# A nanobody against a DUF4286 domain-containing protein

The starting design is a 115-residue nanobody that rests against a helical patch of a DUF4286 domain-containing protein from the Bacteroidota/Chlorobiota group. All structures and effects described here are computed from models of the interface, not measured.

Target sequence: MKIIYNVTVSIDHDVQAEWLTWMKVDHIPAVLATGCFLEAKLSKILAEESGGLAYSIQYLCQDADTLEMYQEKHAPELQNIHHAKYLGKYAAFRTILRVEEVFKK

Starting nanobody: EVQLVESGGGLVQAGESLRLSCAASGSTSGIGAMGWYRQPPGKQREGVAAILDNGETFYAESVKGRFAISKANAKNTVYLQMNSLRPEDTAVYYCKVFKGGDSYWGQGTQVTVSS

Modelled complex:
């Protein structure tokens, strides 16, 4: 069963544009380069309350064992890199989803 | 361990083009992404472009439409085509590869764009 590792990031106004560039050209490529994920989807969260400063990054993983390996071997270093770069400027929330069914038109 | 050799830097006039190359050697199996960074004078190093092993590309907004990243998989080589160069593109350009949670940097190549 495929797994979605979702990271929701609230990012401060003054670094949002620079952070978005860094996510696209550095951090998400680094996560994908671990070989643990099939794809990543970076989405802006469209909510009045967020003011356009929140994003979702959904990493698609083949199975739970692969996500467990990522969490053990890669996630601490990659999370520390993001934390060190944006200390005091962001909050992150993580949700792990199991794909139960895909419906297509 | 991966060794990176950049080439193609130089002095050019505004509006001209340059093509940078970065050849990876050593333990190159498992490279998942490659990218270009630059360090302008007196500023921090910043990301310019990235290419994944599946060929997808990503760019900093400041270079979109002017720069193109590409690769030759058989040569483990990444390229940066830089068109319509501006004085603000002046920087040391670095190649970076991502392999299995590790990253490796090249030594850098100077690009200078005069007005």
């Amino acid at each position: 069963m495929k797994i979605i590792y979702n990271v929701t990031v609230s990012i401060d106004h003054d670094v949002q544009a620079e952070w978005l560039t860094w996510m696209k050209v550095d951090h998400i490529p680094a996560v994908l380069a671990t070989g643990c994920f099939l794809e990543a989807k970076l989405s802006k969260i469209l909510a009045e309350e967020s003011g356009g400063l929140a994003y979702s990054i959904q990493y698609l993983c083949q199975d739970a064992d692969t996500l467990e390996m990522y969490q053990e071997k890669h996630a601490p270093e990659l999370q520390n890199i993001h934390h060190a770069k944006y200390l005091g400027k962001y909050a992150a929330f993580r949700t792990i989803l199991r794909v139960e069914e895909v419906f297509k038109k | 361990e991966v060794q990176l050799v950049e080439s193609g830097g130089g002095l050019v006039q505004a509006g001209e083009s340059l093509r940078l190359s970065c050849a990876a050697s050593g333990s190159t199996s498992g490279i998942g992404a490659m990218g270009w960074y630059r360090q302008p004078p007196g500023k921090q190093r910043e990301g310019v472009a990235a290419i994944l092993d599946n060929g997808e590309t990503f760019y900093a907004e400041s270079v979109k439409g002017r720069f193109a990243i590409s690769k030759a998989n058989a040569k483990n080589t990444v390229y940066l085509q830089m068109n319509s160069l501006r004085p603000e593109d002046t920087a040391v350009y670095y190649c970076k590869v991502f392999k299995g949670g590790d990253s490796y940097w090249g030594q850098g190549t100077q690009v200078t764009v005069s007005s």

Residues are numbered sequentially along each chain, not by an antibody scheme. The binder's framework Tyr37 hydrogen-bonds to and packs against target Asp26, which also forms a salt bridge with Lys96 of CDR3. In CDR2, Ala50 lies against target Val25 and Pro29, and Leu52 against Pro29. Phe98 of CDR3 covers target Asp26, Ala30 and Ala33, while framework Lys64 sits near the like-charged target Lys24.

Each mutant is made from, and compared with, the best design so far, called the incumbent.

## The CDR2 and CDR3 contacts

What happens when the binder takes Phe58→Met and Phe98→Lys together? Phe58, in CDR2, grazes target Lys24 and Val25, and Phe98 lies across target Asp26, Ala30 and Ala33. The mutant is expected to be a much weaker binder. It has no reliable pose. Lysine may be a poor cover for two alanines, but the changes cannot be judged separately.

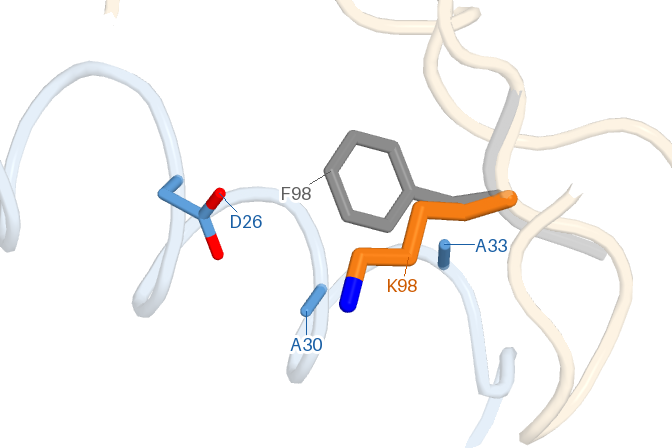
Phe98→Lys beside target Asp26, Ala30 and Ala33, with the mutant overlaid on the earlier pose; close-ups show the old side chain gray, the new one orange and target residues blue. The close-ups each come from a single predicted structure, whose polar contacts are dashed; the text goes by what most predictions agree on, which may be fewer bonds.

How does Phe98→Arg fare alone, replacing the same ring over target Asp26, Ala30 and Ala33? It is predicted to weaken binding sharply, and the placement becomes uncertain. Arginine could in principle pair with Asp26, but that residue already has Lys96, and the neighboring alanines probably suit a nonpolar face better.

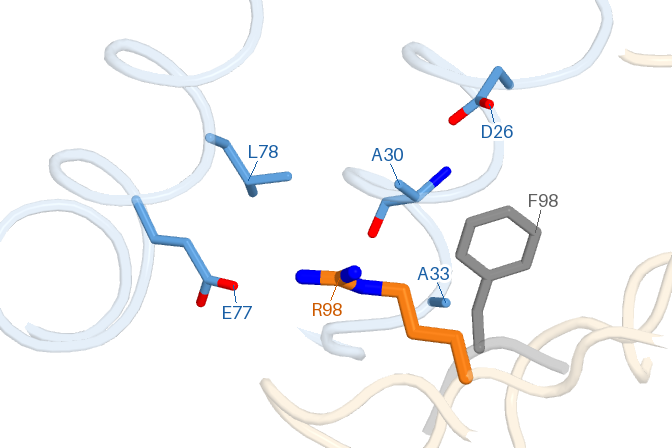
Phe98→Arg with target Asp26, Ala30, Ala33, Glu77 and Leu78.

What about Ala50→Leu with Phe58→Leu? Ala50 sits against target Val25 and Pro29, and Phe58 skims Lys24 and Val25. Much weaker binding is predicted, with no dependable pose. Leucine may crowd the space that alanine's methyl group fills, though either change could be responsible.

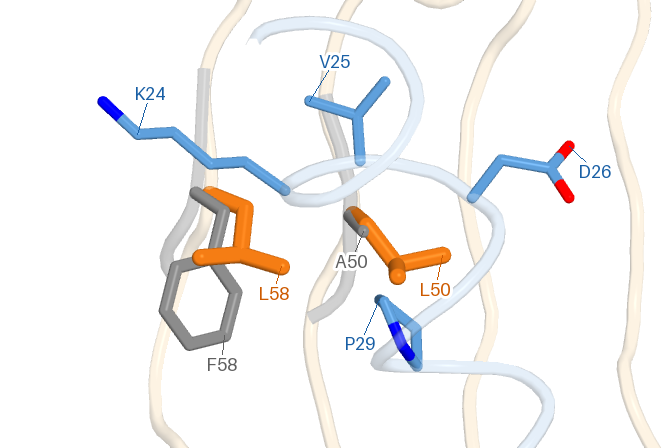
Ala50→Leu and Phe58→Leu, overlaid on the earlier pose, with target Lys24, Val25, Asp26 and Pro29.

## The CDR1 edge

The binder's own Ala33 lightly touches target Pro29 and Ala33. What does Ala33→Ser do? This mutant is expected to be a far weaker binder, and it docks with little confidence. A hydroxyl may be unwelcome beside two nonpolar residues, but such slight contacts hardly explain the size of the loss.

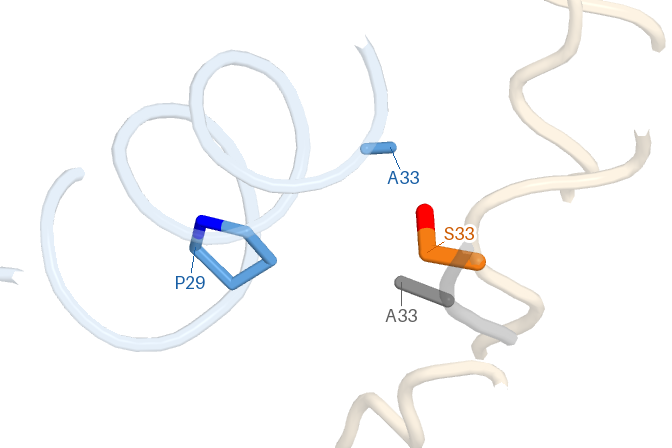
Binder Ala33→Ser with target Pro29 and Ala33.

Next door, binder Gly32 just reaches target Ala33. How does Gly32→Met compare? It is predicted to weaken binding greatly. No clear pose emerges; the loop may need glycine's small size or its backbone freedom.

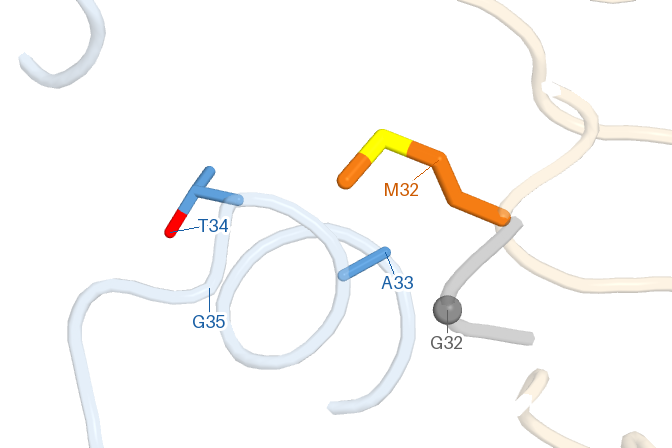
Gly32→Met with target Ala33, Thr34 and Gly35.

## Along the helix from Lys24 to Ala33

What follows from Phe58→Ser, at a ring that only brushes target Lys24 and Val25? The mutant is expected to be a stronger binder and becomes the incumbent. Ser58 packs against Lys24 and hydrogen-bonds to its backbone. Binder Tyr37 gains a hydrogen bond to the backbone of target Val25, Leu52 reaches target Leu32, and Phe98 reaches target Pro29, although Ala50 loses Pro29. A polar group seems to suit this edge, and the binder may settle differently as a result.

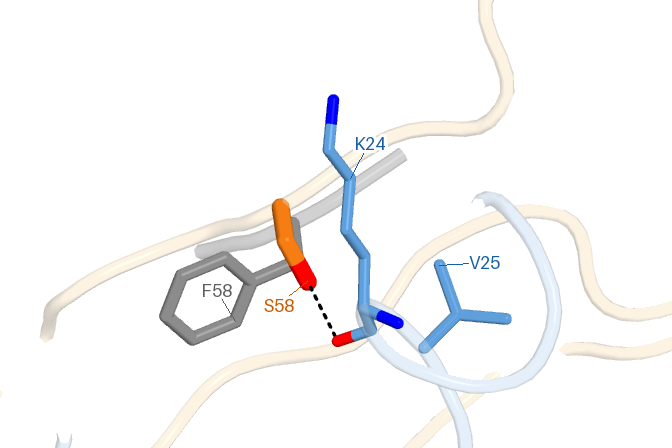
Phe58→Ser with target Lys24 and Val25.

With Ser58 in place, what does Ala50→Leu do alone, at a residue now resting on target Val25? A large loss of binding is predicted, and the model finds no convincing pose. This change is therefore costly by itself, probably because there is too little room against the helix.

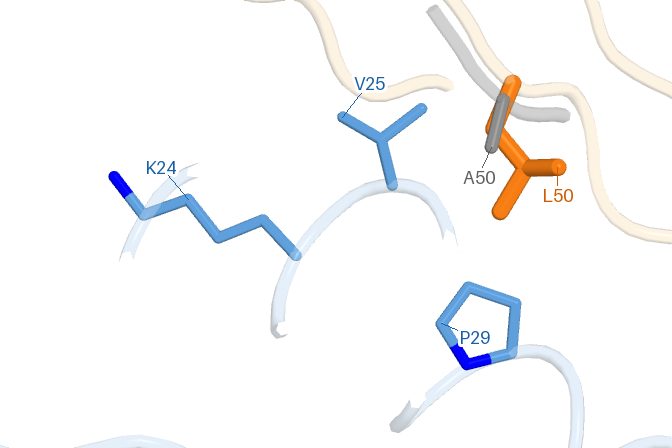
Ala50→Leu with target Lys24, Val25 and Pro29.

How do Ser58→Arg and Phe98→Trp work out together? Ser58 holds the hydrogen bond to target Lys24, and Phe98 spans target Asp26, Pro29, Ala30 and Ala33. The pair is predicted to strengthen binding, so both changes pass into the new incumbent. Trp98 covers the same residues, while Arg58 only grazes Lys24 and Val25. The Tyr37 bond to target Val25 and the Leu52 contact with target Leu32 disappear. The broader indole ring may cover the patch more fully, but neither change can take the credit alone.

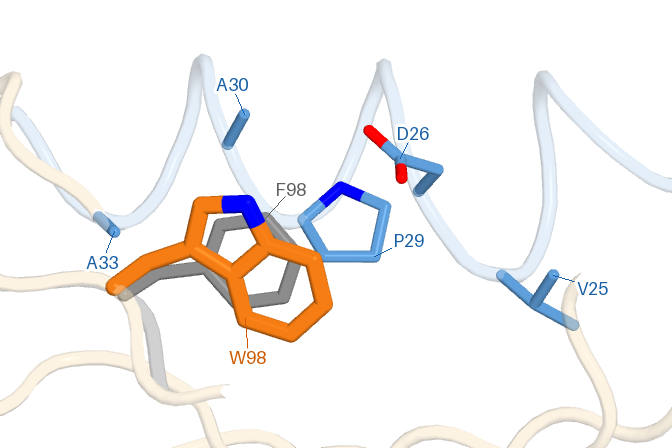
Phe98→Trp with target Val25, Asp26, Pro29, Ala30 and Ala33.

## Around the rim

What is the effect of Gly32→Pro with Tyr59→Phe? Gly32 has a glancing contact with target Ala33, as Tyr59 of CDR2 has with target Val25. The expected result is a much weaker binder with no trustworthy pose. Proline may force CDR1 out of shape, though the lost tyrosine hydroxyl could also matter.

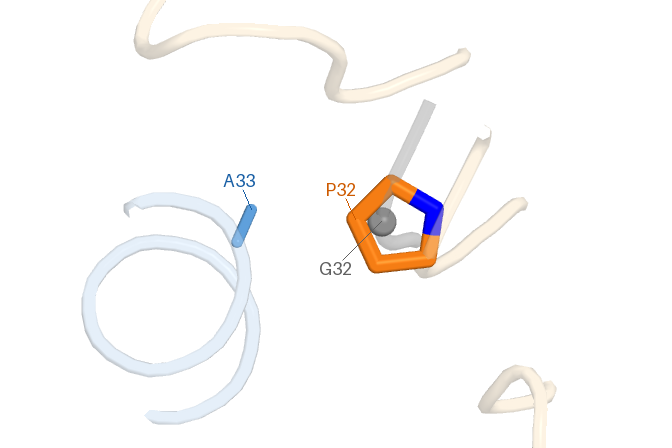
Gly32→Pro with target Ala33.

Arg58 makes only light contact with target Lys24 and Val25. What if Arg58→Phe restores the original ring? This is predicted to weaken binding. Phe58 packs against Lys24, and Ala50 regains target Pro29, so the contacts do not explain the decline. The position may prefer a side chain with some polarity.

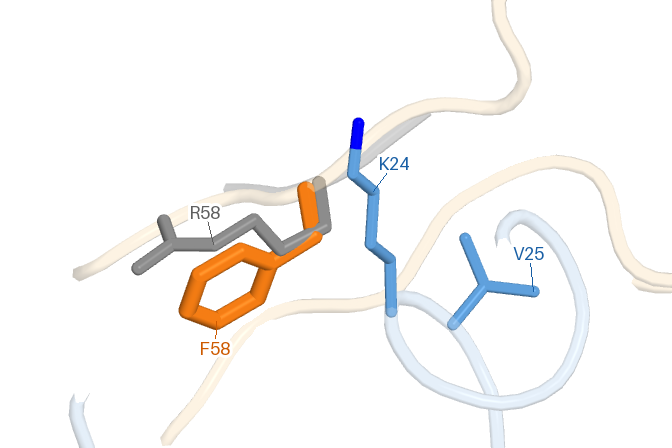
Arg58→Phe with target Lys24 and Val25.

What comes of Gly32→Phe plus Ala50→Ser, where Gly32 skims target Ala33 and Ala50 rests on target Val25? The mutant is expected to be a far weaker binder. Yet Phe32 packs against target Leu32 and Ala33, and Ser50 keeps the Val25 contact while hydrogen-bonding to its backbone. Binder Arg58 also packs against Val25, and Gly101 forms a backbone hydrogen bond with target Ala33. These gains leave the loss unexplained. Strain in CDR1 or the cost of burying a hydroxyl might outweigh them.

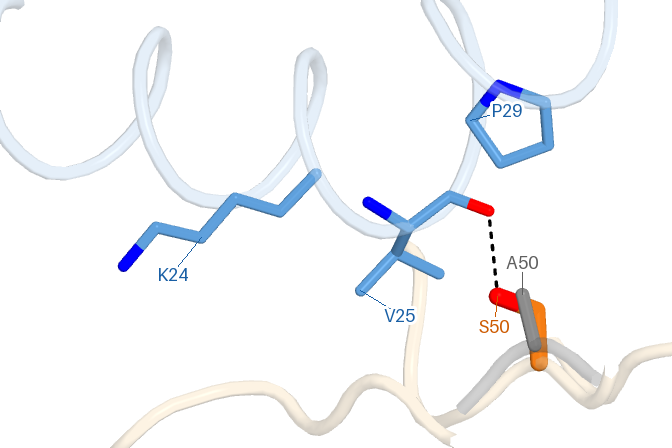
Ala50→Ser with target Lys24, Val25 and Pro29.

Gly101, in CDR3, sits at the fringe of target His74 and Glu77. How does Gly101→Gln fare? It is predicted to weaken binding severely, leaving the pose in doubt. Glutamine could offer hydrogen bonds to those residues, but the loop may need glycine in order to turn.

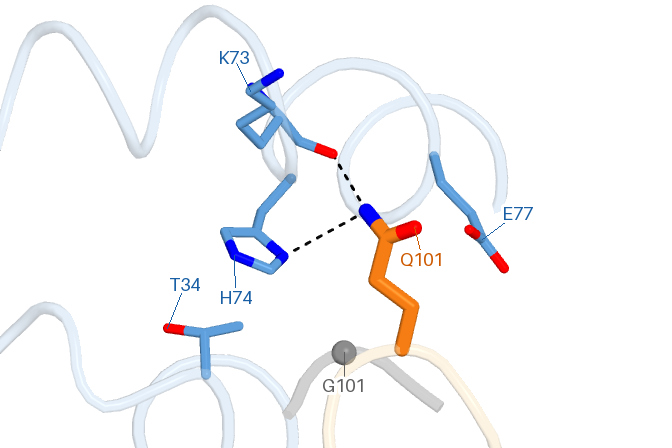
Gly101→Gln with target Thr34, Lys73, His74 and Glu77.

## Opposite target Lys24 and Val25

What does Arg58→Leu do where arginine brushes target Lys24 and Val25? The mutant is expected to be a much weaker binder, and it has no secure placement. As with phenylalanine, a purely nonpolar side chain seems ill suited to this edge.

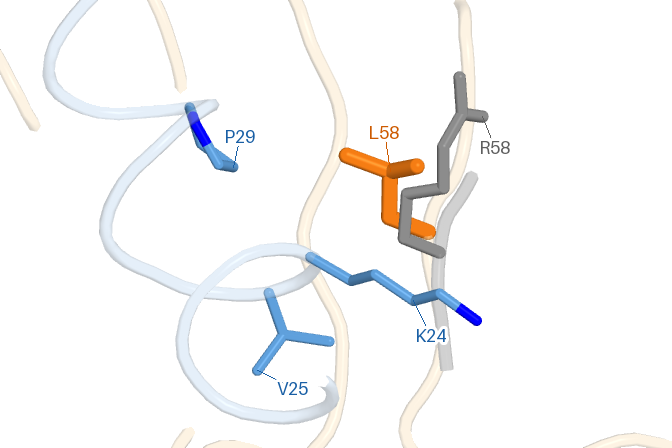
Arg58→Leu with target Lys24, Val25 and Pro29.

And Arg58→His, starting from the same light contacts? This change is predicted to strengthen binding, and the mutant takes over as incumbent. His58 also only grazes target Lys24 and Val25, so the contacts offer no explanation. Histidine may help by staying polar without putting a full positive charge near Lys24.

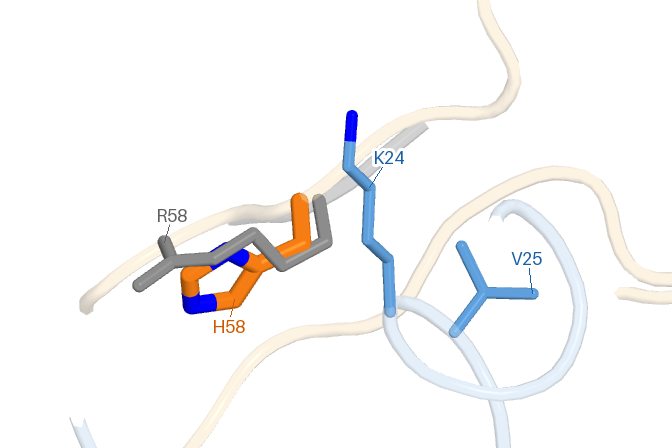
Arg58→His with target Lys24 and Val25.

How does the binder respond to His58→Phe with Trp98→Leu? His58 skims target Lys24 and Val25, and Trp98 covers target Asp26, Pro29, Ala30 and Ala33. Far weaker binding is expected, and no reliable pose remains. Phenylalanine has already done poorly at 58, and leucine probably covers less than tryptophan, but their shares of the loss are unknown.

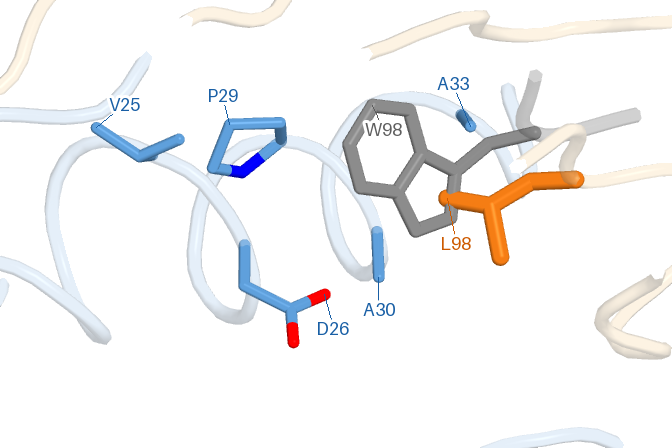
Trp98→Leu with target Val25, Asp26, Pro29, Ala30 and Ala33.

What about His58→Glu, which puts an acid where histidine lightly touches target Lys24 and Val25? It is predicted to weaken binding greatly. Glu58 packs against Lys24 without forming a salt bridge, and Leu52 picks up target Leu32. The carboxylate may lose water without gaining a partner, though the contacts do not settle the matter.

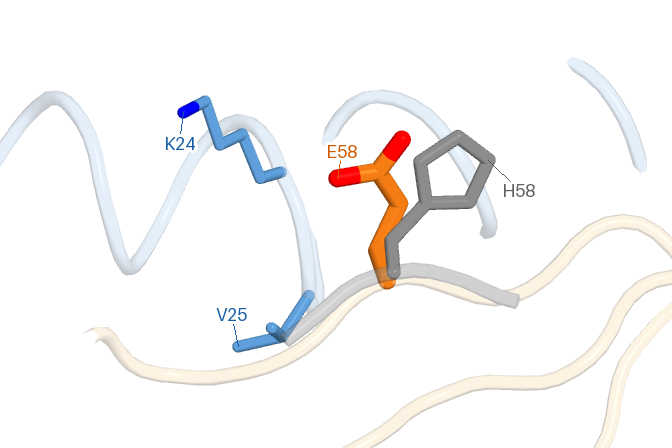
His58→Glu with target Lys24 and Val25.

## The interface as a whole

The best design carries Phe58→His and Phe98→Trp. It is expected to be a much stronger binder than the starting nanobody, although its modelled interface is only moderately confident.

Final nanobody: EVQLVESGGGLVQAGESLRLSCAASGSTSGIGAMGWYRQPPGKQREGVAAILDNGETHYAESVKGRFAISKANAKNTVYLQMNSLRPEDTAVYYCKVWKGGDSYWGQGTQVTVSS

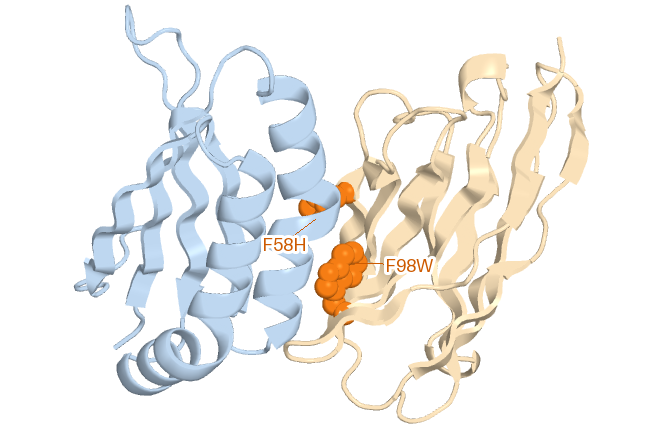
The whole final complex, with the target pale blue, the binder pale orange and the side chains that differ from the start as orange spheres.

The predictions favor a binder that meets target Asp26 with a hydrogen bond from Tyr37 and a salt bridge from Lys96, and rests Leu52 on target Pro29. These three binder positions were never varied, so their importance is inferred from the structures. The same holds for the backbone hydrogen bond between binder Gly100 and target Ala33 in the final model. Binder Lys64 remains near target Lys24, a possible repulsion left untested.

At binder position 98, the models favor a broad aromatic ring over target Asp26, Pro29, Ala30 and Ala33, with tryptophan in the best design; mutants carrying arginine, lysine or leucine there all fare badly. Position 50 appears to need a small residue against target Val25 and Pro29, and alanine serves best. Position 58 does well with a polar, largely uncharged side chain such as histidine, and poorly with leucine, phenylalanine or glutamate. The predictions also favor keeping binder Gly32, Ala33 and Gly101, and avoiding added bulk at these lightly touching positions.